Biochemist: The target is an ACT domain-containing protein from Baileyella intestinalis, possibly a single domain of it: MRAIISVIGKDEIGILAKVSGLCAEKKANIVAVTQSVVEGYFSMTMIIQVEDMTCTIGELQNLLDERLPETKNRVMHEDIFYEMHRI

The starting binder is a nanobody, numbered sequentially along its chain: EVQLVESGGGVVQPGGSLRLSCVASRITSSDSYRAWYRQTPGNQRDWLATIFPGDETYYADSVKGRFTVSRDNAKNTVYLQMNSLRPEDTALYYCRDFDNEYWGQGTLVTVSS

Folding the sequences together gives this model.
């Protein structure tokens, strides 16, 4: 089972490192990362595997909000992400 | 553990309105997301709307502009306000808490003249 981490906000050094560090701590395996910076705005979408994760998706969301208070962070099941971002 | 109870369904004429409630039976994480789905017989559940921490909301195109999701954290309740109902909105409506992957029994909405 997979989940999506979305981080959007002002570009700052170390956002990817903070997110990936939390994933490693919680045993969420990172499958893919896409990120960009446009005119000082950072956007990242990360796909993770959660079957061995040591916390819930909601707990991961809360931890991200604590570590990255200046960005808008979302963690959701993959099926919700695709429904919300239908192309 | 966590049980979600949907209520507020019923029979309404086309163009009518209903408000659904989704009550969690025990304390959930504050700022957790919840989502609404619906299902017709023989089909998969269709996603309708999600409310995220900070009350940011997203909607499926089929209901955008007609449905509004909101939250009352003091009551562990998420609402779905359904306006301008159409016969194709007839379905069993479910809510989902992303900290739990269980579904409630649903609440039936019937839109017919």
């Amino acid at each position: 089972m997979r989940a999506i981490i979305s981080v959007i906000g002002k570009d700052e050094i170390g956002i990817l490192a903070k997110v990936s560090g939390l994933c490693a701590e919680k045993k969420a395996n990172i499958v893919a990362v896409t990120q960009s910076v446009v005119e000082g705005y950072f956007s990242m979408t990360m796909i993770i595997q959660v079957e061995d994760m040591t916390c819930t998706i909601g707990e991961l969301q809360n931890l991200l909000d604590e570590r990255l208070p200046e960005t808008k962070n979302r963690v959701m099941h993959e099926d919700i992400f695709y429904e919300m971002h239908r192309i | 553990e966590v049980q979600l109870v949907e209520s507020g369904g019923g029979v309404v004429q086309p163009g009518g309105s209903l408000r659904l409630s989704c009550v969690a039976s025990r304390i959930t994480s504050s700022d957790s997301y919840r989502a609404w789905y619906r299902q017709t017989p023989g089909n998969q559940r269709d996603w309708l709307a999600t409310i995220f921490p900070g009350d940011e909301t997203y909607y499926a195109d089929s209901v955008k502009g007609r449905f509004t999701v909101s939250r009352d954290n003091a009551k562990n309740t998420v609402y779905l306000q359904m306006n301008s109902l159409r016969p194709e909105d007839t379905a069993l409506y479910y809510c989902r808490d992303f900290d739990n992957e269980y579904w409630g029994q649903g609440t039936l909405v019937t839109v017919s003249s």

Structural biologist: All the structures and effects on binding discussed here are computed, and none has been measured.

Biochemist: What does Y33I do in the nanobody's CDR1?

Structural biologist: It is predicted to destabilize the complex. Tyr33 lies against the target's Met76 and Ile80 and hydrogen-bonds to its His77. Isoleucine keeps some hydrophobic bulk but has neither the ring nor the hydroxyl, which may explain the loss, although the variant has no reliable pose to inspect. The starting design remains the template, the best so far and the one that receives the next substitution.

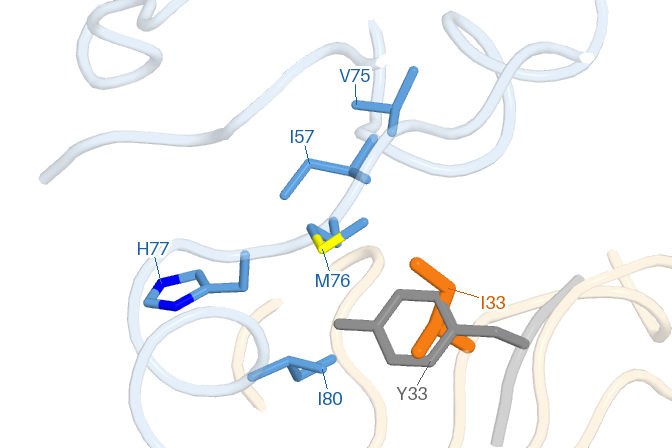
Y33I near the target's Met76, His77 and Ile80, with the old side chain in gray, the new one in orange and target residues in blue. These views use one predicted model apiece and draw its polar contacts as dashes; the description keeps to bonds found in a majority of the models.

Biochemist: And T50D, in CDR2?

Structural biologist: Predicted affinity falls. Thr50 only grazes the target's Ile80, and the aspartate cannot be placed with confidence. A charge next to that hydrocarbon side chain would probably shed water without finding a partner.

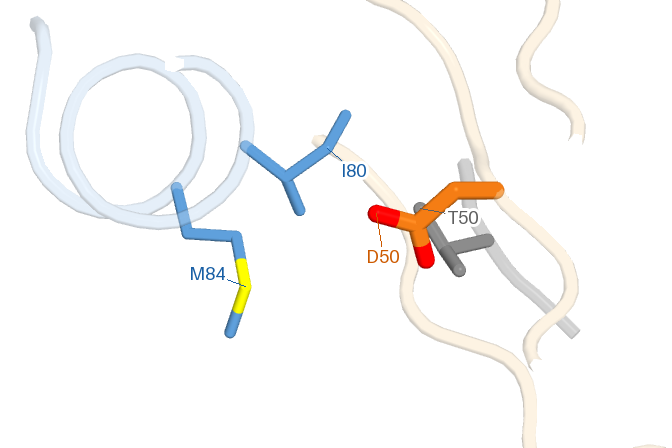
T50D beside the target's Ile80 and Met84.

Biochemist: What about Y33W?

Structural biologist: Predicted affinity is lower than the template's, and the binding mode is uncertain. Tryptophan is aromatic and can donate a hydrogen bond, but its shape may not reproduce tyrosine's fit against the target's Met76, His77 and Ile80. Having a ring is apparently not enough.

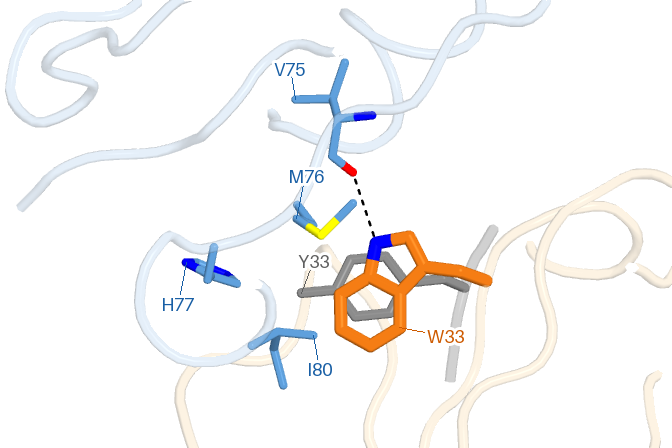
Y33W with the target's Val75, Met76, His77 and Ile80.

Biochemist: How does A35R, at the end of CDR1, fare?

Structural biologist: It is predicted to destabilize the complex. Ala35 sits just within reach of the target's Ile80. No dependable pose emerges with arginine, but a long, charged side chain could crowd the space that a methyl group occupies.

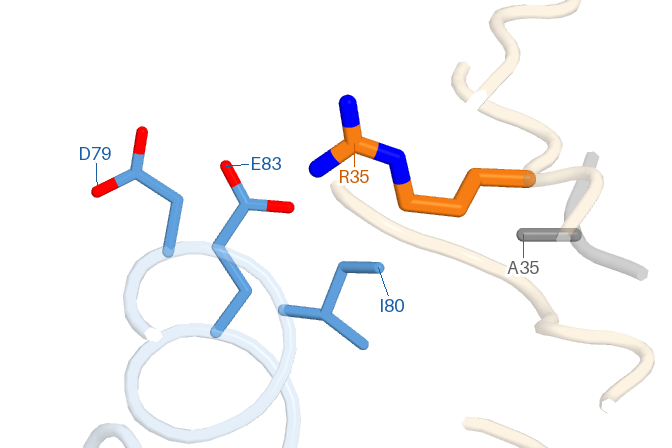
A35R near the target's Asp79, Ile80 and Glu83.

Biochemist: What happens with F98L in CDR3?

Structural biologist: Predicted affinity rises, and this variant becomes the template. Phe98 rests against the target's Ile57 and Gly58, whereas Leu98 meets its His77 and Ile80. The binder's Tyr33 picks up Ile57, while its Asp99 gives up a hydrogen bond to the target's Thr56. The smaller, branched side chain seems to suit the nonpolar surface around Ile80.

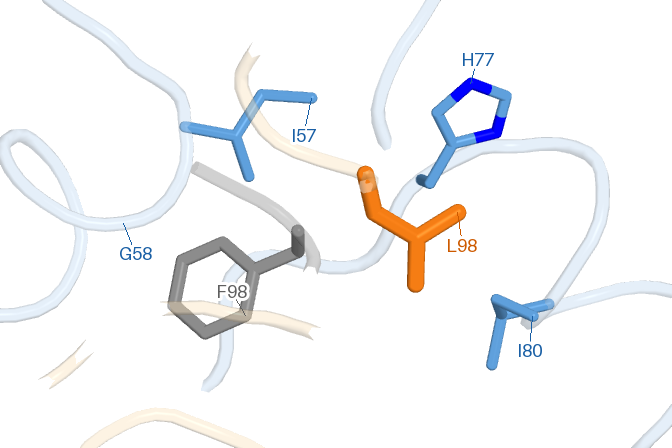
F98L among the target's Ile57, Gly58, His77 and Ile80.

Biochemist: And L98Y on that template?

Structural biologist: Predicted affinity falls. Tyr98 forms a backbone hydrogen bond with the target's His77, but trades leucine's packing against His77 and Ile80 for Ile57 and Gly58, much like phenylalanine. The binder's Tyr33 leaves Ile57 and regains its original contacts, its Thr50 loses Ile80, and its Asp99 loses a hydrogen bond to the Gly58 backbone. An aromatic ring here appears to favor a less productive arrangement.

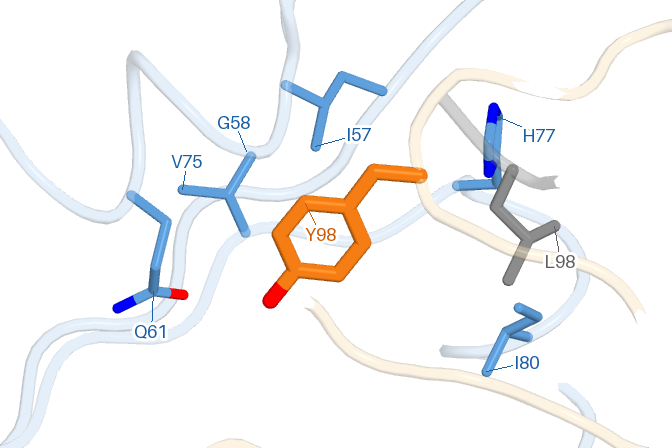
L98Y with the target's Ile57, Gly58, His77 and Ile80.

Biochemist: Further along CDR3, what does E101G do?

Structural biologist: Predicted affinity falls sharply. Glu101 lies against the target's Met1 and His77 and hydrogen-bonds to the histidine. Glycine removes that side chain and may also loosen the loop. With no trustworthy pose, I cannot separate those effects.

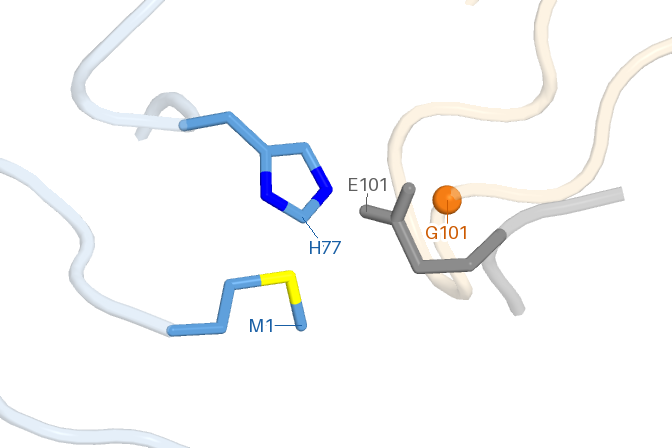
E101G beside the target's Met1 and His77.

Biochemist: What is the effect of T50F?

Structural biologist: The substitution is predicted to destabilize the complex. In this template Thr50 nestles against the target's Ile80. Phenylalanine would match that residue chemically, but its placement is unresolved and it may be too bulky. Together with the aspartate result, this suggests a preference for something small and uncharged.

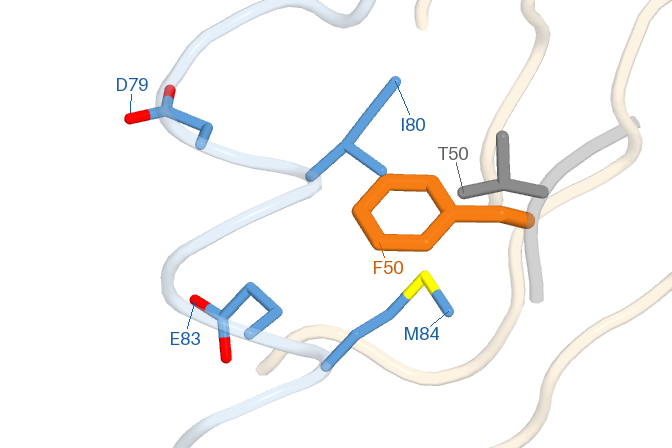
T50F near the target's Asp79, Ile80, Glu83 and Met84.

Biochemist: How about Y33D?

Structural biologist: Predicted affinity is lower. Tyr33 now contacts the target's Ile57 and hydrogen-bonds to the His77 backbone. The shorter Asp33 only brushes Ile57, Val75 and Met76, so it probably leaves a gap and brings a charge close to nonpolar groups.

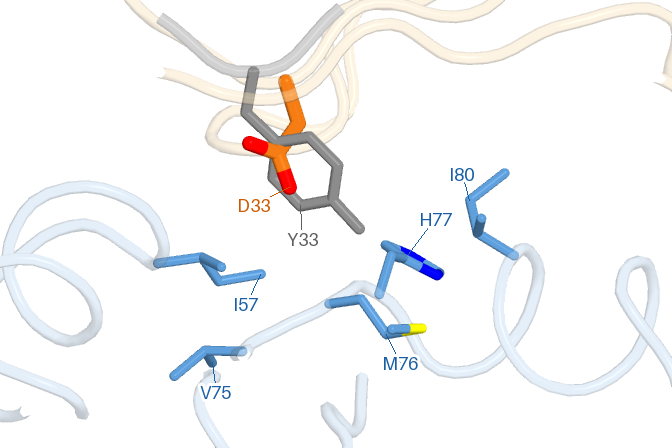
Y33D with the target's Ile57, Val75, Met76 and His77.

Biochemist: What does Y58F do in CDR2?

Structural biologist: It is predicted to stabilize the complex and is carried forward. Tyr58 touches the target's Met84, and Phe58 keeps that contact while adding Arg74. Without its hydroxyl, the ring may settle more easily between the methionine and the arginine.

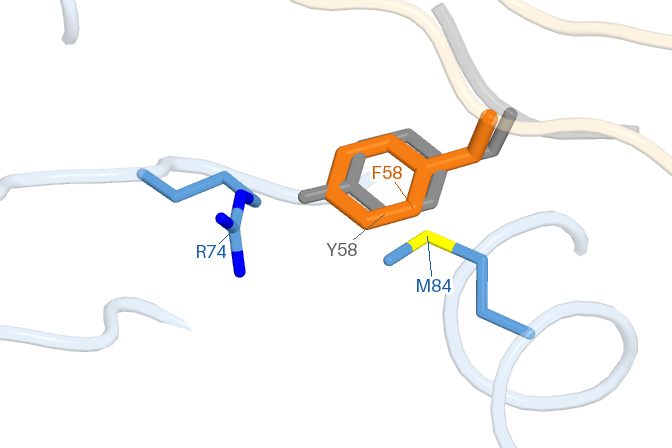
Y58F beside the target's Arg74 and Met84.

Biochemist: And Y33D with Phe58 in place?

Structural biologist: Here predicted affinity falls steeply. Tyr33 leans on the target's Ile57 and His77 and hydrogen-bonds to the His77 backbone, whereas Asp33 merely skims Ile57, Gly58 and Val75. The binder gains hydrogen bonds from Asp31 to the target's Asn62 and from Asp99 to the Ile57 backbone, but these apparently cannot make up for the tyrosine.

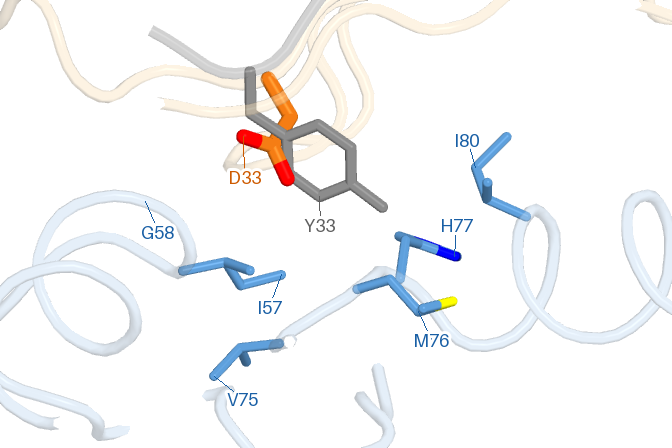
Y33D among the target's Ile57, Gly58, Val75 and His77.

Biochemist: What about L98Y on this same template?

Structural biologist: Predicted affinity is much lower. Tyr98 makes a backbone hydrogen bond with the target's His77 but loses leucine's packing against His77 and Ile80. The binder's Thr50 also comes away from Ile80, and its Pro53 from Gly58, suggesting that the ring disturbs the fit beyond its own position.

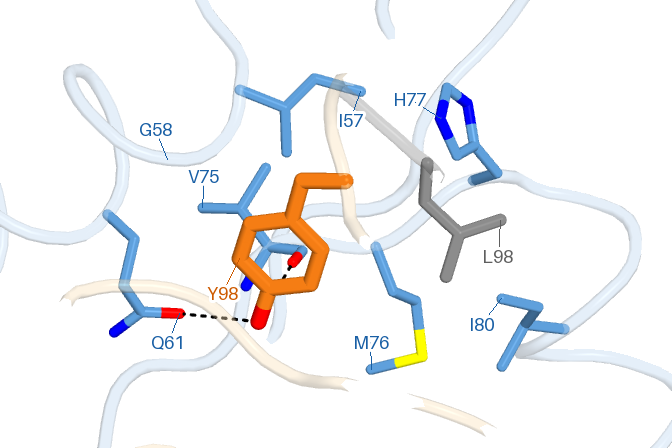
L98Y near the target's Ile57, Gly58, His77 and Ile80.

Biochemist: What happens when Y33D is combined with D99F in CDR3?

Structural biologist: The pair is predicted to stabilize the complex, giving a new template. Asp99 touches the target's Thr56 and hydrogen-bonds to the Gly58 backbone. Phe99 instead reaches a largely hydrophobic patch formed by Met1, Ala3, Val50, Ile57, Met76 and His77. Asp33 keeps a hydrogen bond to the His77 backbone but gives up tyrosine's packing against Ile57 and His77.

Elsewhere on the binder, Phe52 trades the target's Met84 for Ile80, and Pro53 gains a backbone hydrogen bond with Arg74. Phe58 loses Arg74, and Glu101 loses its hydrogen bond to His77.

Biochemist: Can the two substitutions be told apart?

Structural biologist: Only partly. Y33D alone lowers predicted affinity on the same template, so I infer that Phe99 supplies the gain, taking over surface that Tyr33 covered. But D99F never appears alone, so Asp33 could be making room for the ring or simply be tolerated.

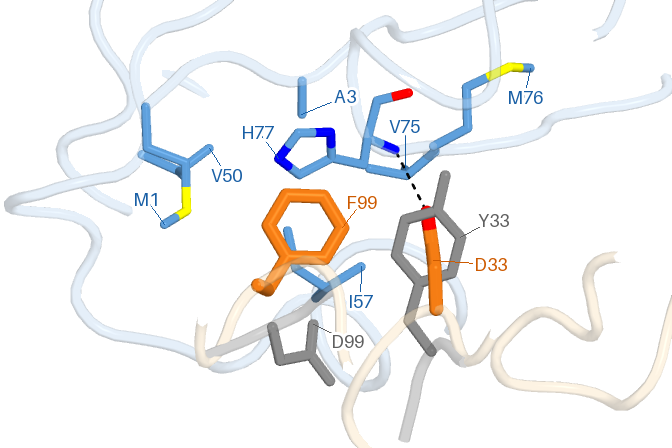
Y33D and D99F, with the old binder laid onto the new pose, near the target's Met1, Ala3, Val50, Ile57, Met76 and His77.

Biochemist: How do D31T and D33T fare together in CDR1?

Structural biologist: Predicted affinity falls a long way, and no convincing pose remains. In the template, Asp31 contacts the target's Thr56 and Asp33 hydrogen-bonds to the His77 backbone. A shorter, neutral threonine may fail to hold either contact, but the loss cannot be assigned to one substitution.

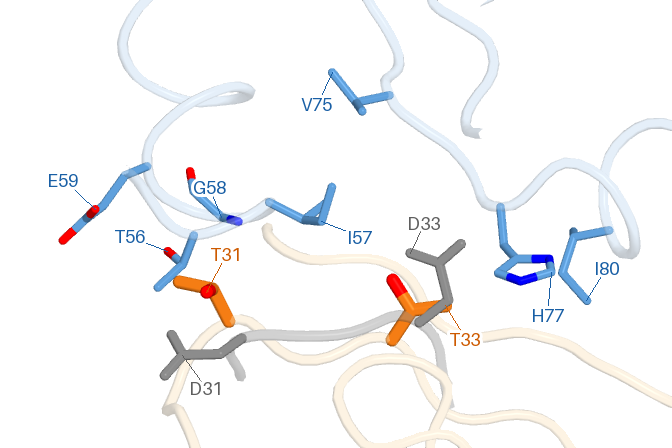
D31T and D33T, with the variant laid onto the earlier design's pose, near the target's Thr56, Ile57 and His77.

Biochemist: And A35K?

Structural biologist: It is predicted to destabilize the complex severely. Ala35 again lies at the fringe of the target's Ile80, and the lysine variant has no reliable binding mode. As with arginine, length or charge could be responsible, even with the target's acidic Asp79 nearby.

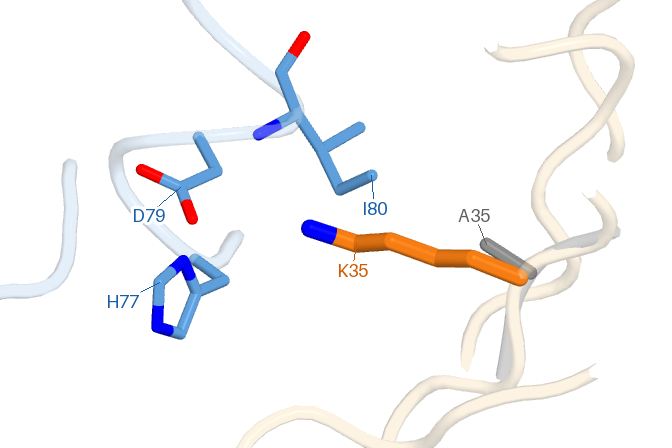
A35K, with the variant laid onto the earlier design's pose, near the target's His77, Asp79 and Ile80.

Biochemist: What does L98F do alongside Phe99?

Structural biologist: Predicted affinity is far lower. Leu98 fits against the target's His77 and Ile80, and restoring phenylalanine leaves the pose uncertain. Every comparison at this position favors leucine over an aromatic ring, plausibly because of its shape.

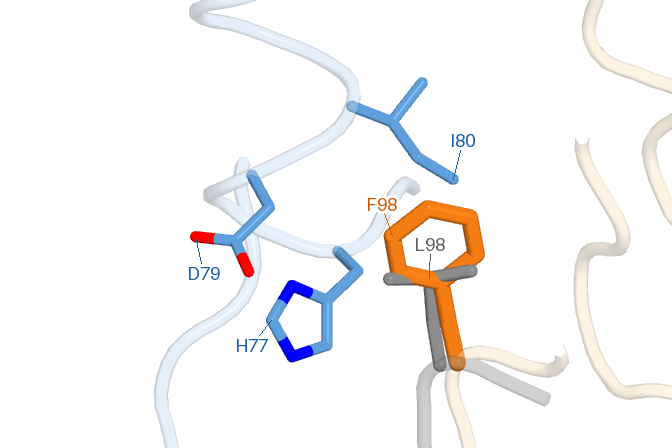
L98F beside the target's His77, Asp79 and Ile80.

Biochemist: Which design is best overall?

Structural biologist: The one carrying Y33D, Y58F, F98L and D99F. Its predicted affinity is much higher than the starting nanobody's, though the modelled interface is only moderately confident.

Its sequence is: EVQLVESGGGVVQPGGSLRLSCVASRITSSDSDRAWYRQTPGNQRDWLATIFPGDETFYADSVKGRFTVSRDNAKNTVYLQMNSLRPEDTALYYCRDLFNEYWGQGTLVTVSS

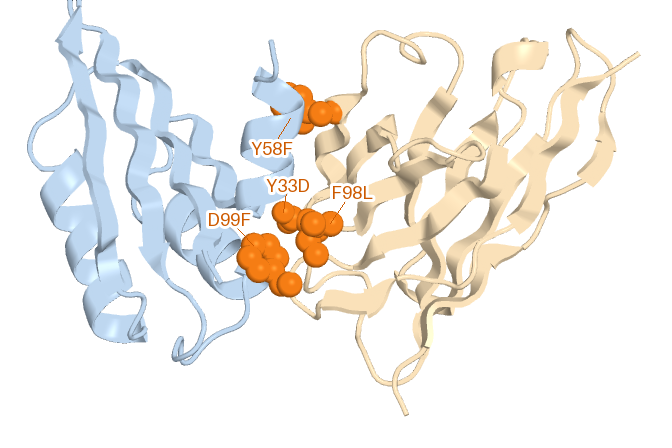
The final complex, with the target in pale blue, the binder in pale orange and side chains that differ from the start as orange spheres.

Biochemist: So what does this target want from a binder?

Structural biologist: The predictions favor hydrophobic side chains of the right shape. On the binder, that means phenylalanine at 99 for the target's patch around Ile57 and Met76, leucine at 98 against His77 and Ile80, and phenylalanine at 58 against Met84. Position 33 depends on its neighbors: tyrosine is preferred while 99 is aspartate, but aspartate works alongside Phe99, hydrogen-bonding to the target's His77 backbone.

The binder's Trp47, Phe52 and Pro53 add packing, while its Glu56 forms salt bridges with the target's Lys72 and Arg74, and its Arg96 with Asp79. These positions are never varied, so their importance is inferred from contacts alone.

The predictions also favor keeping the binder's Glu101 against the target's Met1, and small, uncharged residues at 35 and 50 near Ile80. They argue against aromatic rings at 98, glycine at 101, long basic side chains at 35, aspartate or phenylalanine at 50, and replacing Asp31 and Asp33 together with threonine.